A minibinder for a lysozyme inhibitor LprI-like domain protein

The target is a lysozyme inhibitor LprI-like N-terminal domain-containing protein.

Target sequence: MLKYVFFSLLLIPATATAEKLPPASEPLSDCTAPQTDPNAVHQCLFAMGDQVERDMVRAYLDAQAALAAFDQAFSRKADASASALLQSSQIAFEEYRKYHCAFPERLSLGGTAAINVTLSCRIDLTRSRIEQLQDYATAR

Starting binder: SDDDDDIFDIVDMIRNGDSEDDVLEAIKKLLKDHKDQIDEHVKYYLFRFFVSAGVDPDRLRYVIFVLG

This is the structural model for those sequences.
Amino acid sequence: MLKYVFFSLLLIPATATAEKLPPASEPLSDCTAPQTDPNAVHQCLFAMGDQVERDMVRAYLDAQAALAAFDQAFSRKADASASALLQSSQIAFEEYRKYHCAFPERLSLGGTAAINVTLSCRIDLTRSRIEQLQDYATAR
Amino acid sequence: SDDDDDIFDIVDMIRNGDSEDDVLEAIKKLLKDHKDQIDEHVKYYLFRFFVSAGVDPDRLRYVIFVLG
């Protein structure tokens, strides 16, 4: 009688312990969970946004270093280089992020939370961009 | 990496209200200390980054693209 089939699915995910690294899609939720003071939520999102921006700087520089090595081996034209494409794509991403995340503030339902929604939007997009930049650095 | 730490030290200088002359001197030092890792595409990224942080674009362009 095998009724002791272990429910390892509940224990194994817990060992991953990504509690310090919230899901990329939930910055507002993570900052709201510990308390409801709007100023404290804003400070949490601002600090998280500052860290995510630093992480993007690191990811971009790593990707440029990897693509510079690739370009030296395979390409000689600057306008066709992988580094030049990465540069153009980063400019486009930062412009997209700027205007896309302005919509929550423009379409605010309550006014006072709009800045926090805008900050959460920027963090979400920037986390996704970091994954893309890390993929470029490994080029597989 | 060490490059990233130097960049964010300069951001902290700007946030602390250090003079623009001191900030520009720190950027010159960054470019010199990391010359092997900073190509033209990284220079352009740093230009856009520090302009967005509040550095005067004309003075910064000279430091990064003429002196660097």

All the structures and binding outcomes here are computed predictions, not measurements.

With Y44G, the binder is expected to bind less tightly than the starting design. Tyr44, on the binder's third helix, lies against the target's Gln87 and Ile91, and the mutant cannot be placed reliably on the target. Glycine both removes that packing surface and tends to destabilize a helix, so either effect could be responsible. The start remains the working design.

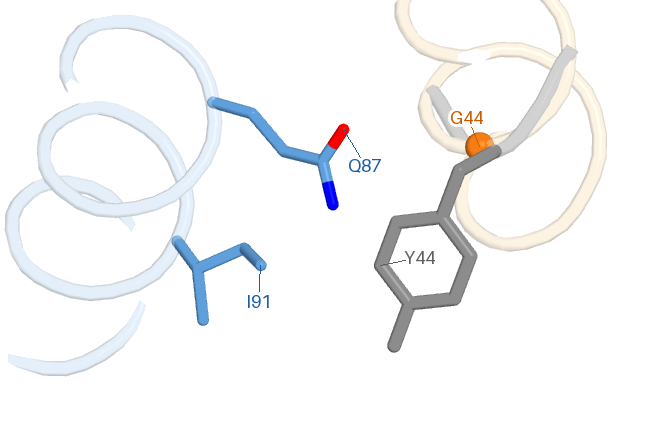
Y44G laid onto the earlier pose, with the old side chain in gray, the new residue in orange and target Gln87 and Ile91 in blue. Here and below, any dashes link polar atoms that lie close in one sampled model; some don't hold up in repeat predictions, and the text doesn't count them.

From what the model says, Y44N together with F49I likely enhances binding. Asn44 keeps the contact with target Gln87 but gives up Ile91, while Ile49, on the same helix, sits against target Val57 as the phenylalanine did. Binder Val42 also loses its contact with target Gln64. These contacts do not explain the gain, and neither edit can be credited alone. Both are carried forward.

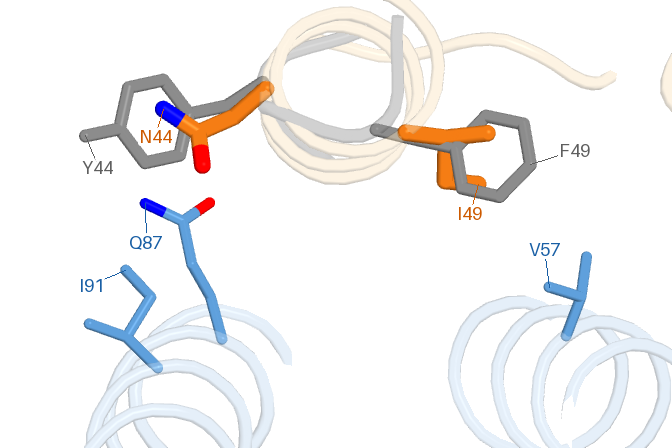
Y44N and F49I, with target Val57, Gln87 and Ile91.

The pair I7V and H41N is predicted to be strongly unfavorable for binding. Ile7, on the binder's first helix, only grazes target Leu61. His41, on the third, rests against target Ser83, Ala84 and Gln87 and hydrogen-bonds to that glutamine. The mutant has no dependable pose. Both replacements are smaller and may leave gaps, but their effects cannot be separated, and neither is kept.

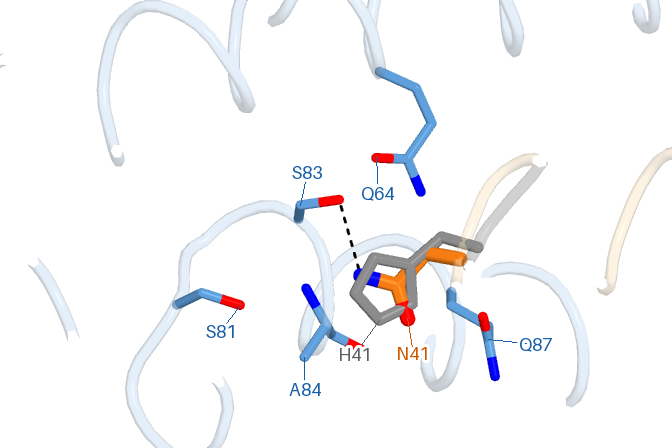
H41N, with target Gln64, Ser83, Ala84 and Gln87.

The binder is next altered by R15G, and its predicted grip on the target loosens greatly. Arg15, on the first helix, forms a salt bridge with target Asp50, though it also sits near the like charge of target Arg54. With glycine, the binding mode becomes uncertain. The bridge, the helical preference of arginine, or both probably outweigh any repulsion, and Arg15 stays.

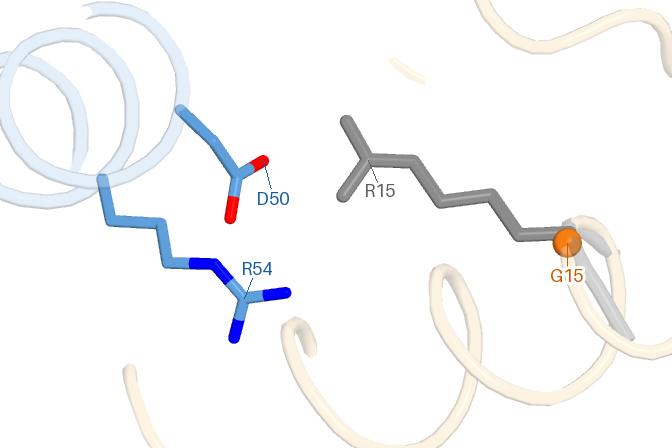
R15G laid onto the earlier pose, with target Asp50 and Arg54.

Compared with the working design, the mutant carrying D3H and Y45G gives much looser modelled binding. Asp3, early in the first helix, has no stable partner on the target, whereas Tyr45, on the third, lies against target Val57 and Tyr60. No trustworthy pose emerges. Stripping a ring from that hydrophobic patch is the likelier cause, although this mutant does not isolate it. Both edits are dropped.

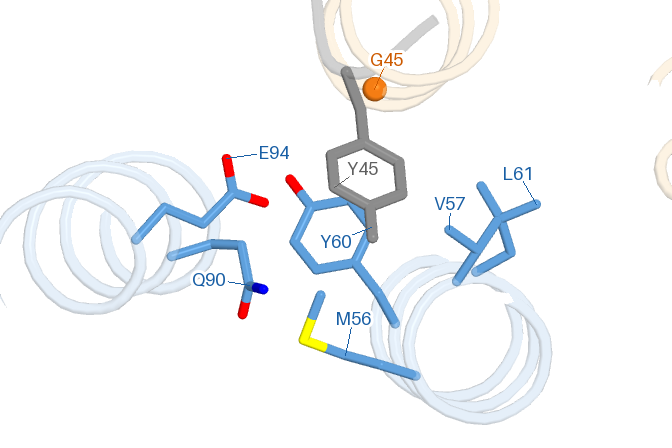
Y45G, with target residues including Val57, Tyr60 and Leu61.

With I7F, the binder is expected to bind far less tightly. Ile7 makes only glancing contact with target Leu61, yet the phenylalanine mutant cannot be positioned with any certainty. Both side chains are hydrophobic, so shape is the likely issue: a broad, rigid ring may not fit where isoleucine does. Ile7 is retained.

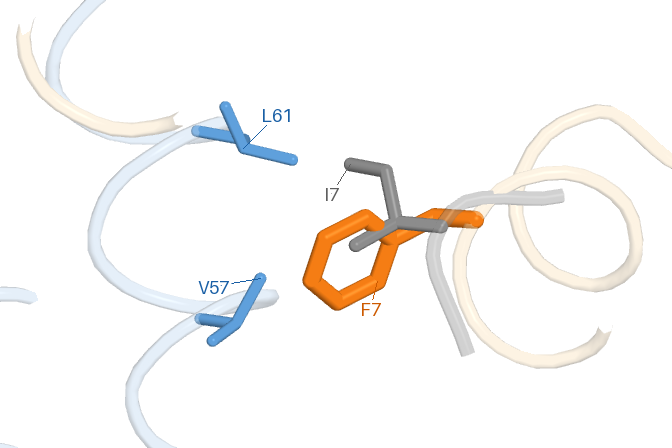
I7F laid onto the earlier pose, with target Val57 and Leu61.

The model suggests that H41L likely diminishes binding. Leucine offers bulk to the spot beside target Ser83, Ala84 and Gln87, but it cannot reproduce the histidine's hydrogen bond to Gln87, and the mutant's placement is unclear. This fairly polar patch seems to ask for more than a greasy side chain. The working design keeps His41.

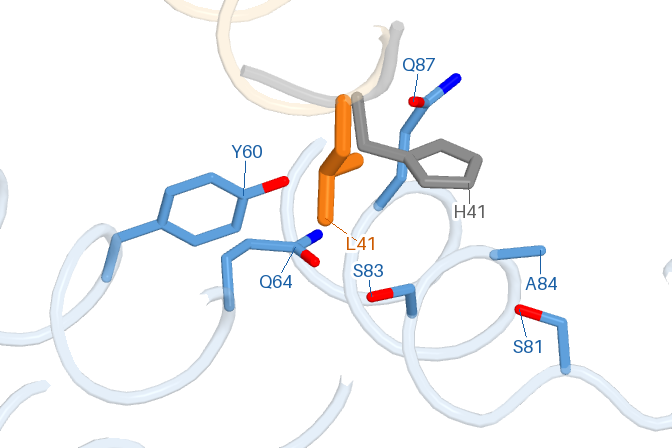
H41L laid onto the earlier pose, with target Gln64, Ser83, Ala84 and Gln87.

D3I is computed to be strongly favorable for binding. Where the aspartate has no lasting contact, Ile3 brushes target Leu61. Elsewhere, binder His41 gains contact with target Gln64, and binder Phe8 loses contact with target Arg58. So light a touch hardly explains so large a gain, though removing a charge near a leucine, in a very acidic stretch of the binder, may contribute. Ile3 joins the working design.

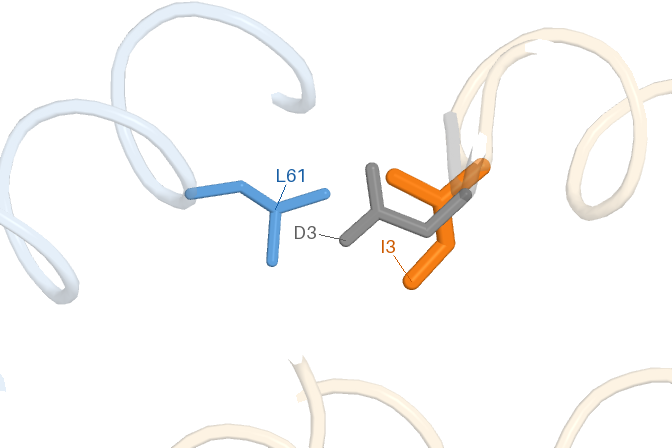
D3I, with target Leu61.

When the binder is altered by H41K, its modelled hold becomes much weaker. His41 now nestles among target Gln64, Ser83, Ala84 and Gln87, still hydrogen-bonded to Gln87. Lysine finds no consistent partner, and the binder adopts another pose. Taken with the leucine and, less cleanly, the asparagine, this suggests that the site prefers a compact ring that can both pack and hydrogen-bond. The edit is discarded.

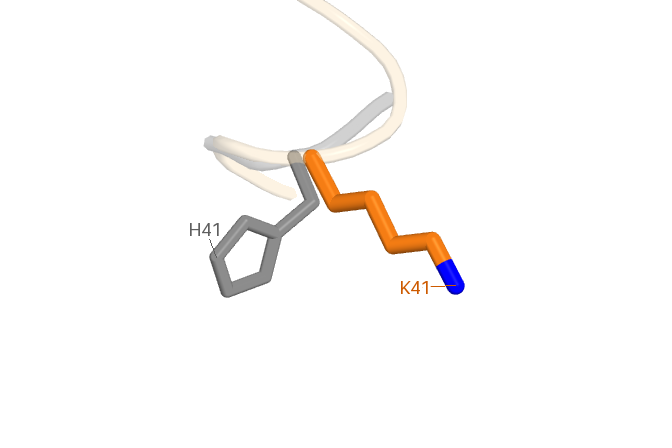
H41K, with the old binder laid onto the new pose.

Set against the working design, E40D produces roughly equivalent predicted binding. Glu40, on the binder's third helix, only skims target Gln87, and aspartate does the same. Shortening a peripheral side chain while preserving its charge apparently matters little, and Glu40 stays.

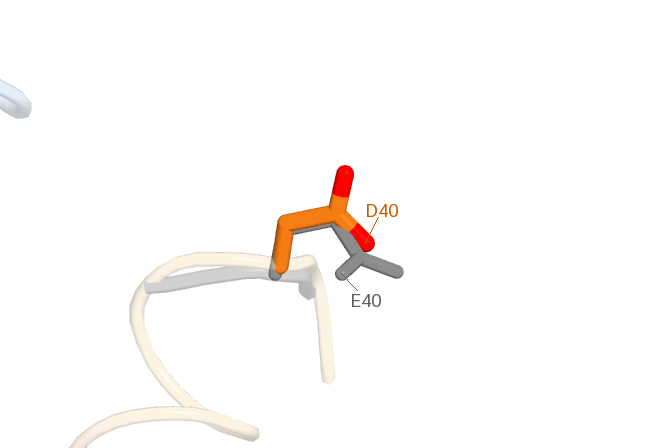
E40D on the binder.

With F8Y, much weaker binding is expected. Phe8, on the first helix, lies against target Arg54 and Val57, while Tyr8 makes no persistent contact and the binder sits differently. Tyrosine adds only a hydroxyl, so the site may lack either room or a hydrogen-bond partner at the tip of the ring. The edit is not kept.

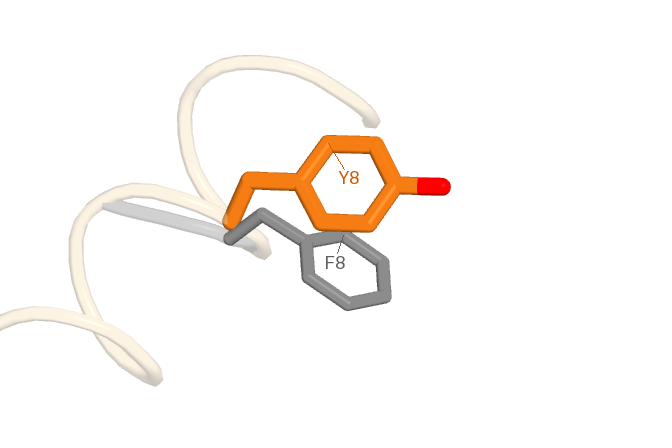
F8Y, with the old binder laid onto the new pose.

According to the model, I7A likely diminishes binding a great deal. In the working design Ile7 lightly meets target Val57 and Leu61. Alanine has no regular contact with the target, and binder His41 also stops packing against target Gln87. Since both smaller and larger replacements fare badly, Ile7 may act as a precisely sized spacer that positions the binder's helices. It remains in place.

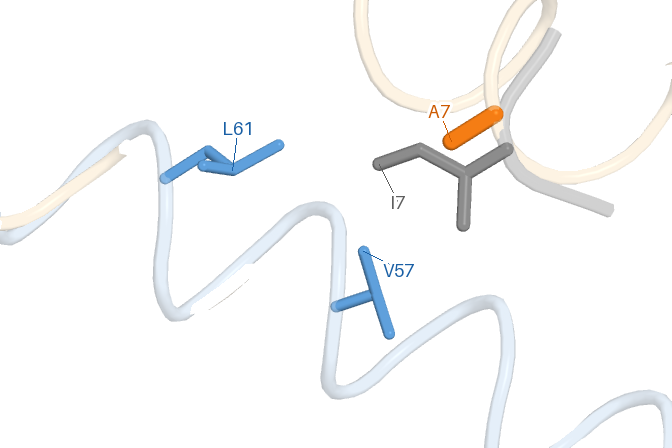
I7A, with target Val57 and Leu61.

Y45L is predicted to be very unfavorable for binding. Leu45 still meets target Tyr60 but exchanges the tyrosine's contact with target Val57 for one with Leu61. Hydrophobic contact alone thus seems insufficient, and the reach or flat face of tyrosine probably matters, which also fits the earlier mutant containing Y45G. Tyr45 is kept.

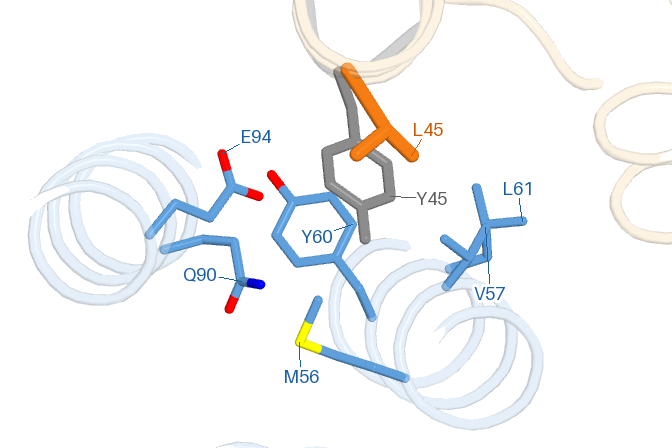
Y45L, with target residues including Val57, Tyr60 and Leu61.

The binder is altered by D4G and D39E together, and its predicted grip loosens. Asp4, on the first helix, lies against target Arg58 and forms a salt bridge with it, whereas glycine scarcely reaches it. In a binder loop, Glu39 grazes target Ala68 just as Asp39 does. Elsewhere, binder Phe8 regains target Arg58, binder Asn44 adds a hydrogen bond to target Gln87, and binder His41 loses target Gln64. The missing side chain at position 4 is the more plausible cause, but the edits are not separated, and neither is carried forward.

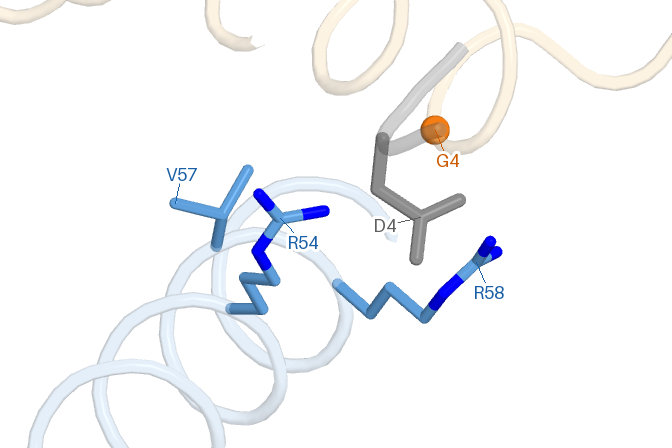
D4G, with target Arg54, Val57 and Arg58.

Relative to the working design, F8K produces far looser computed binding. The ring's contacts with target Arg54 and Val57 disappear, lysine settles on no partner, and the pose changes. A flexible cation is presumably a poor match for a valine and a like-charged arginine. As with tyrosine, added polarity appears unwelcome here, and Phe8 stays.

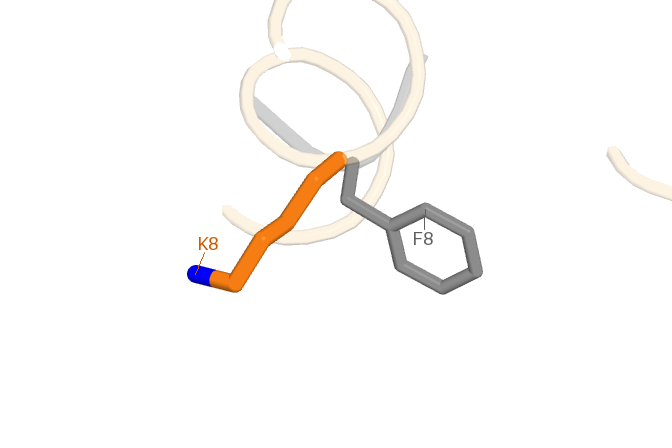
F8K, with the old binder laid onto the new pose.

With D4V, the binder is expected to bind more tightly. Val4 gives up the salt bridge to target Arg58 but still rests against that residue and now against target Arg54 too, while binder His41 loses its packing against target Gln87. Arginine has a long aliphatic stem, and covering those stems may be worth more than an exposed charge pair. Glycine at this position offers neither. The edit is kept.

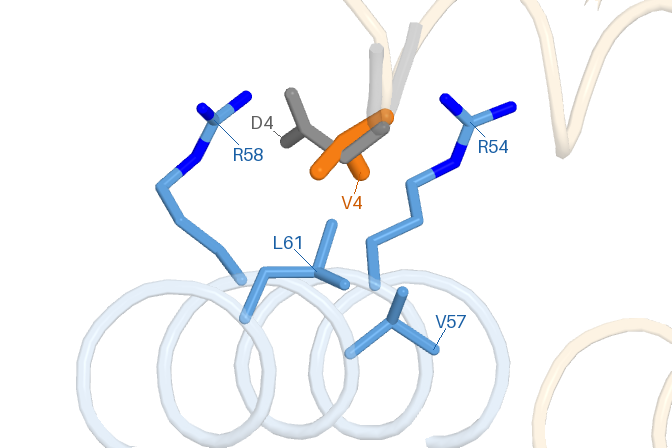
D4V, with target Arg54, Val57, Arg58 and Leu61.

The best design overall carries D3I, D4V, Y44N and F49I. It is predicted to bind far better than the start, and its interface is modelled with confidence.

Final binder: SDIVDDIFDIVDMIRNGDSEDDVLEAIKKLLKDHKDQIDEHVKNYLFRIFVSAGVDPDRLRYVIFVLG

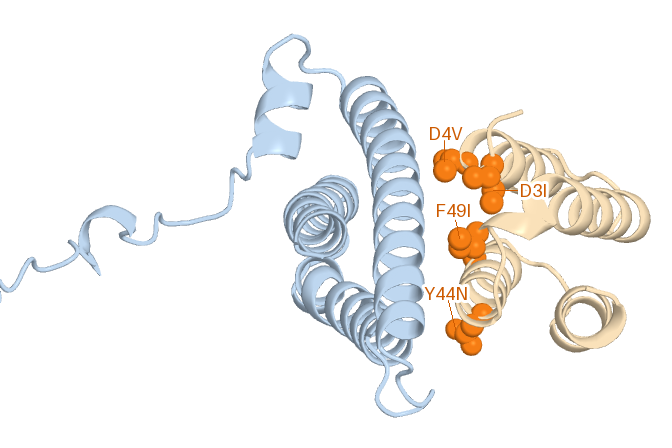
The final complex, with the target in pale blue, the binder in pale orange and the side chains that differ from the start as orange spheres.

For this target, the predictions favor a binder whose first and third helices cover the hydrophobic patch of target Val57, Tyr60 and Leu61 and the stems of Arg54 and Arg58. On the binder's first helix, that means branched nonpolar residues at positions 3 and 4, isoleucine at 7 and phenylalanine at 8. On the third, it means tyrosine at 45. Val42 and Ile49 add nonpolar contact nearby, although Val42 is never varied and Ile49 is supported only jointly with Asn44.

Around that patch, the predictions favor histidine at binder position 41, hydrogen-bonded to target Gln87, and arginine at 15, paired with target Asp50. The final model also has salt bridges from binder Asp2 and Arg48 to target Arg58 and Glu94, respectively, but no mutant tests them. The things to avoid are glycine in the contacting helices, aspartate at binder positions 3 and 4, a change of size at 7, added polarity at 8, and loss of the rings at 41 and 45.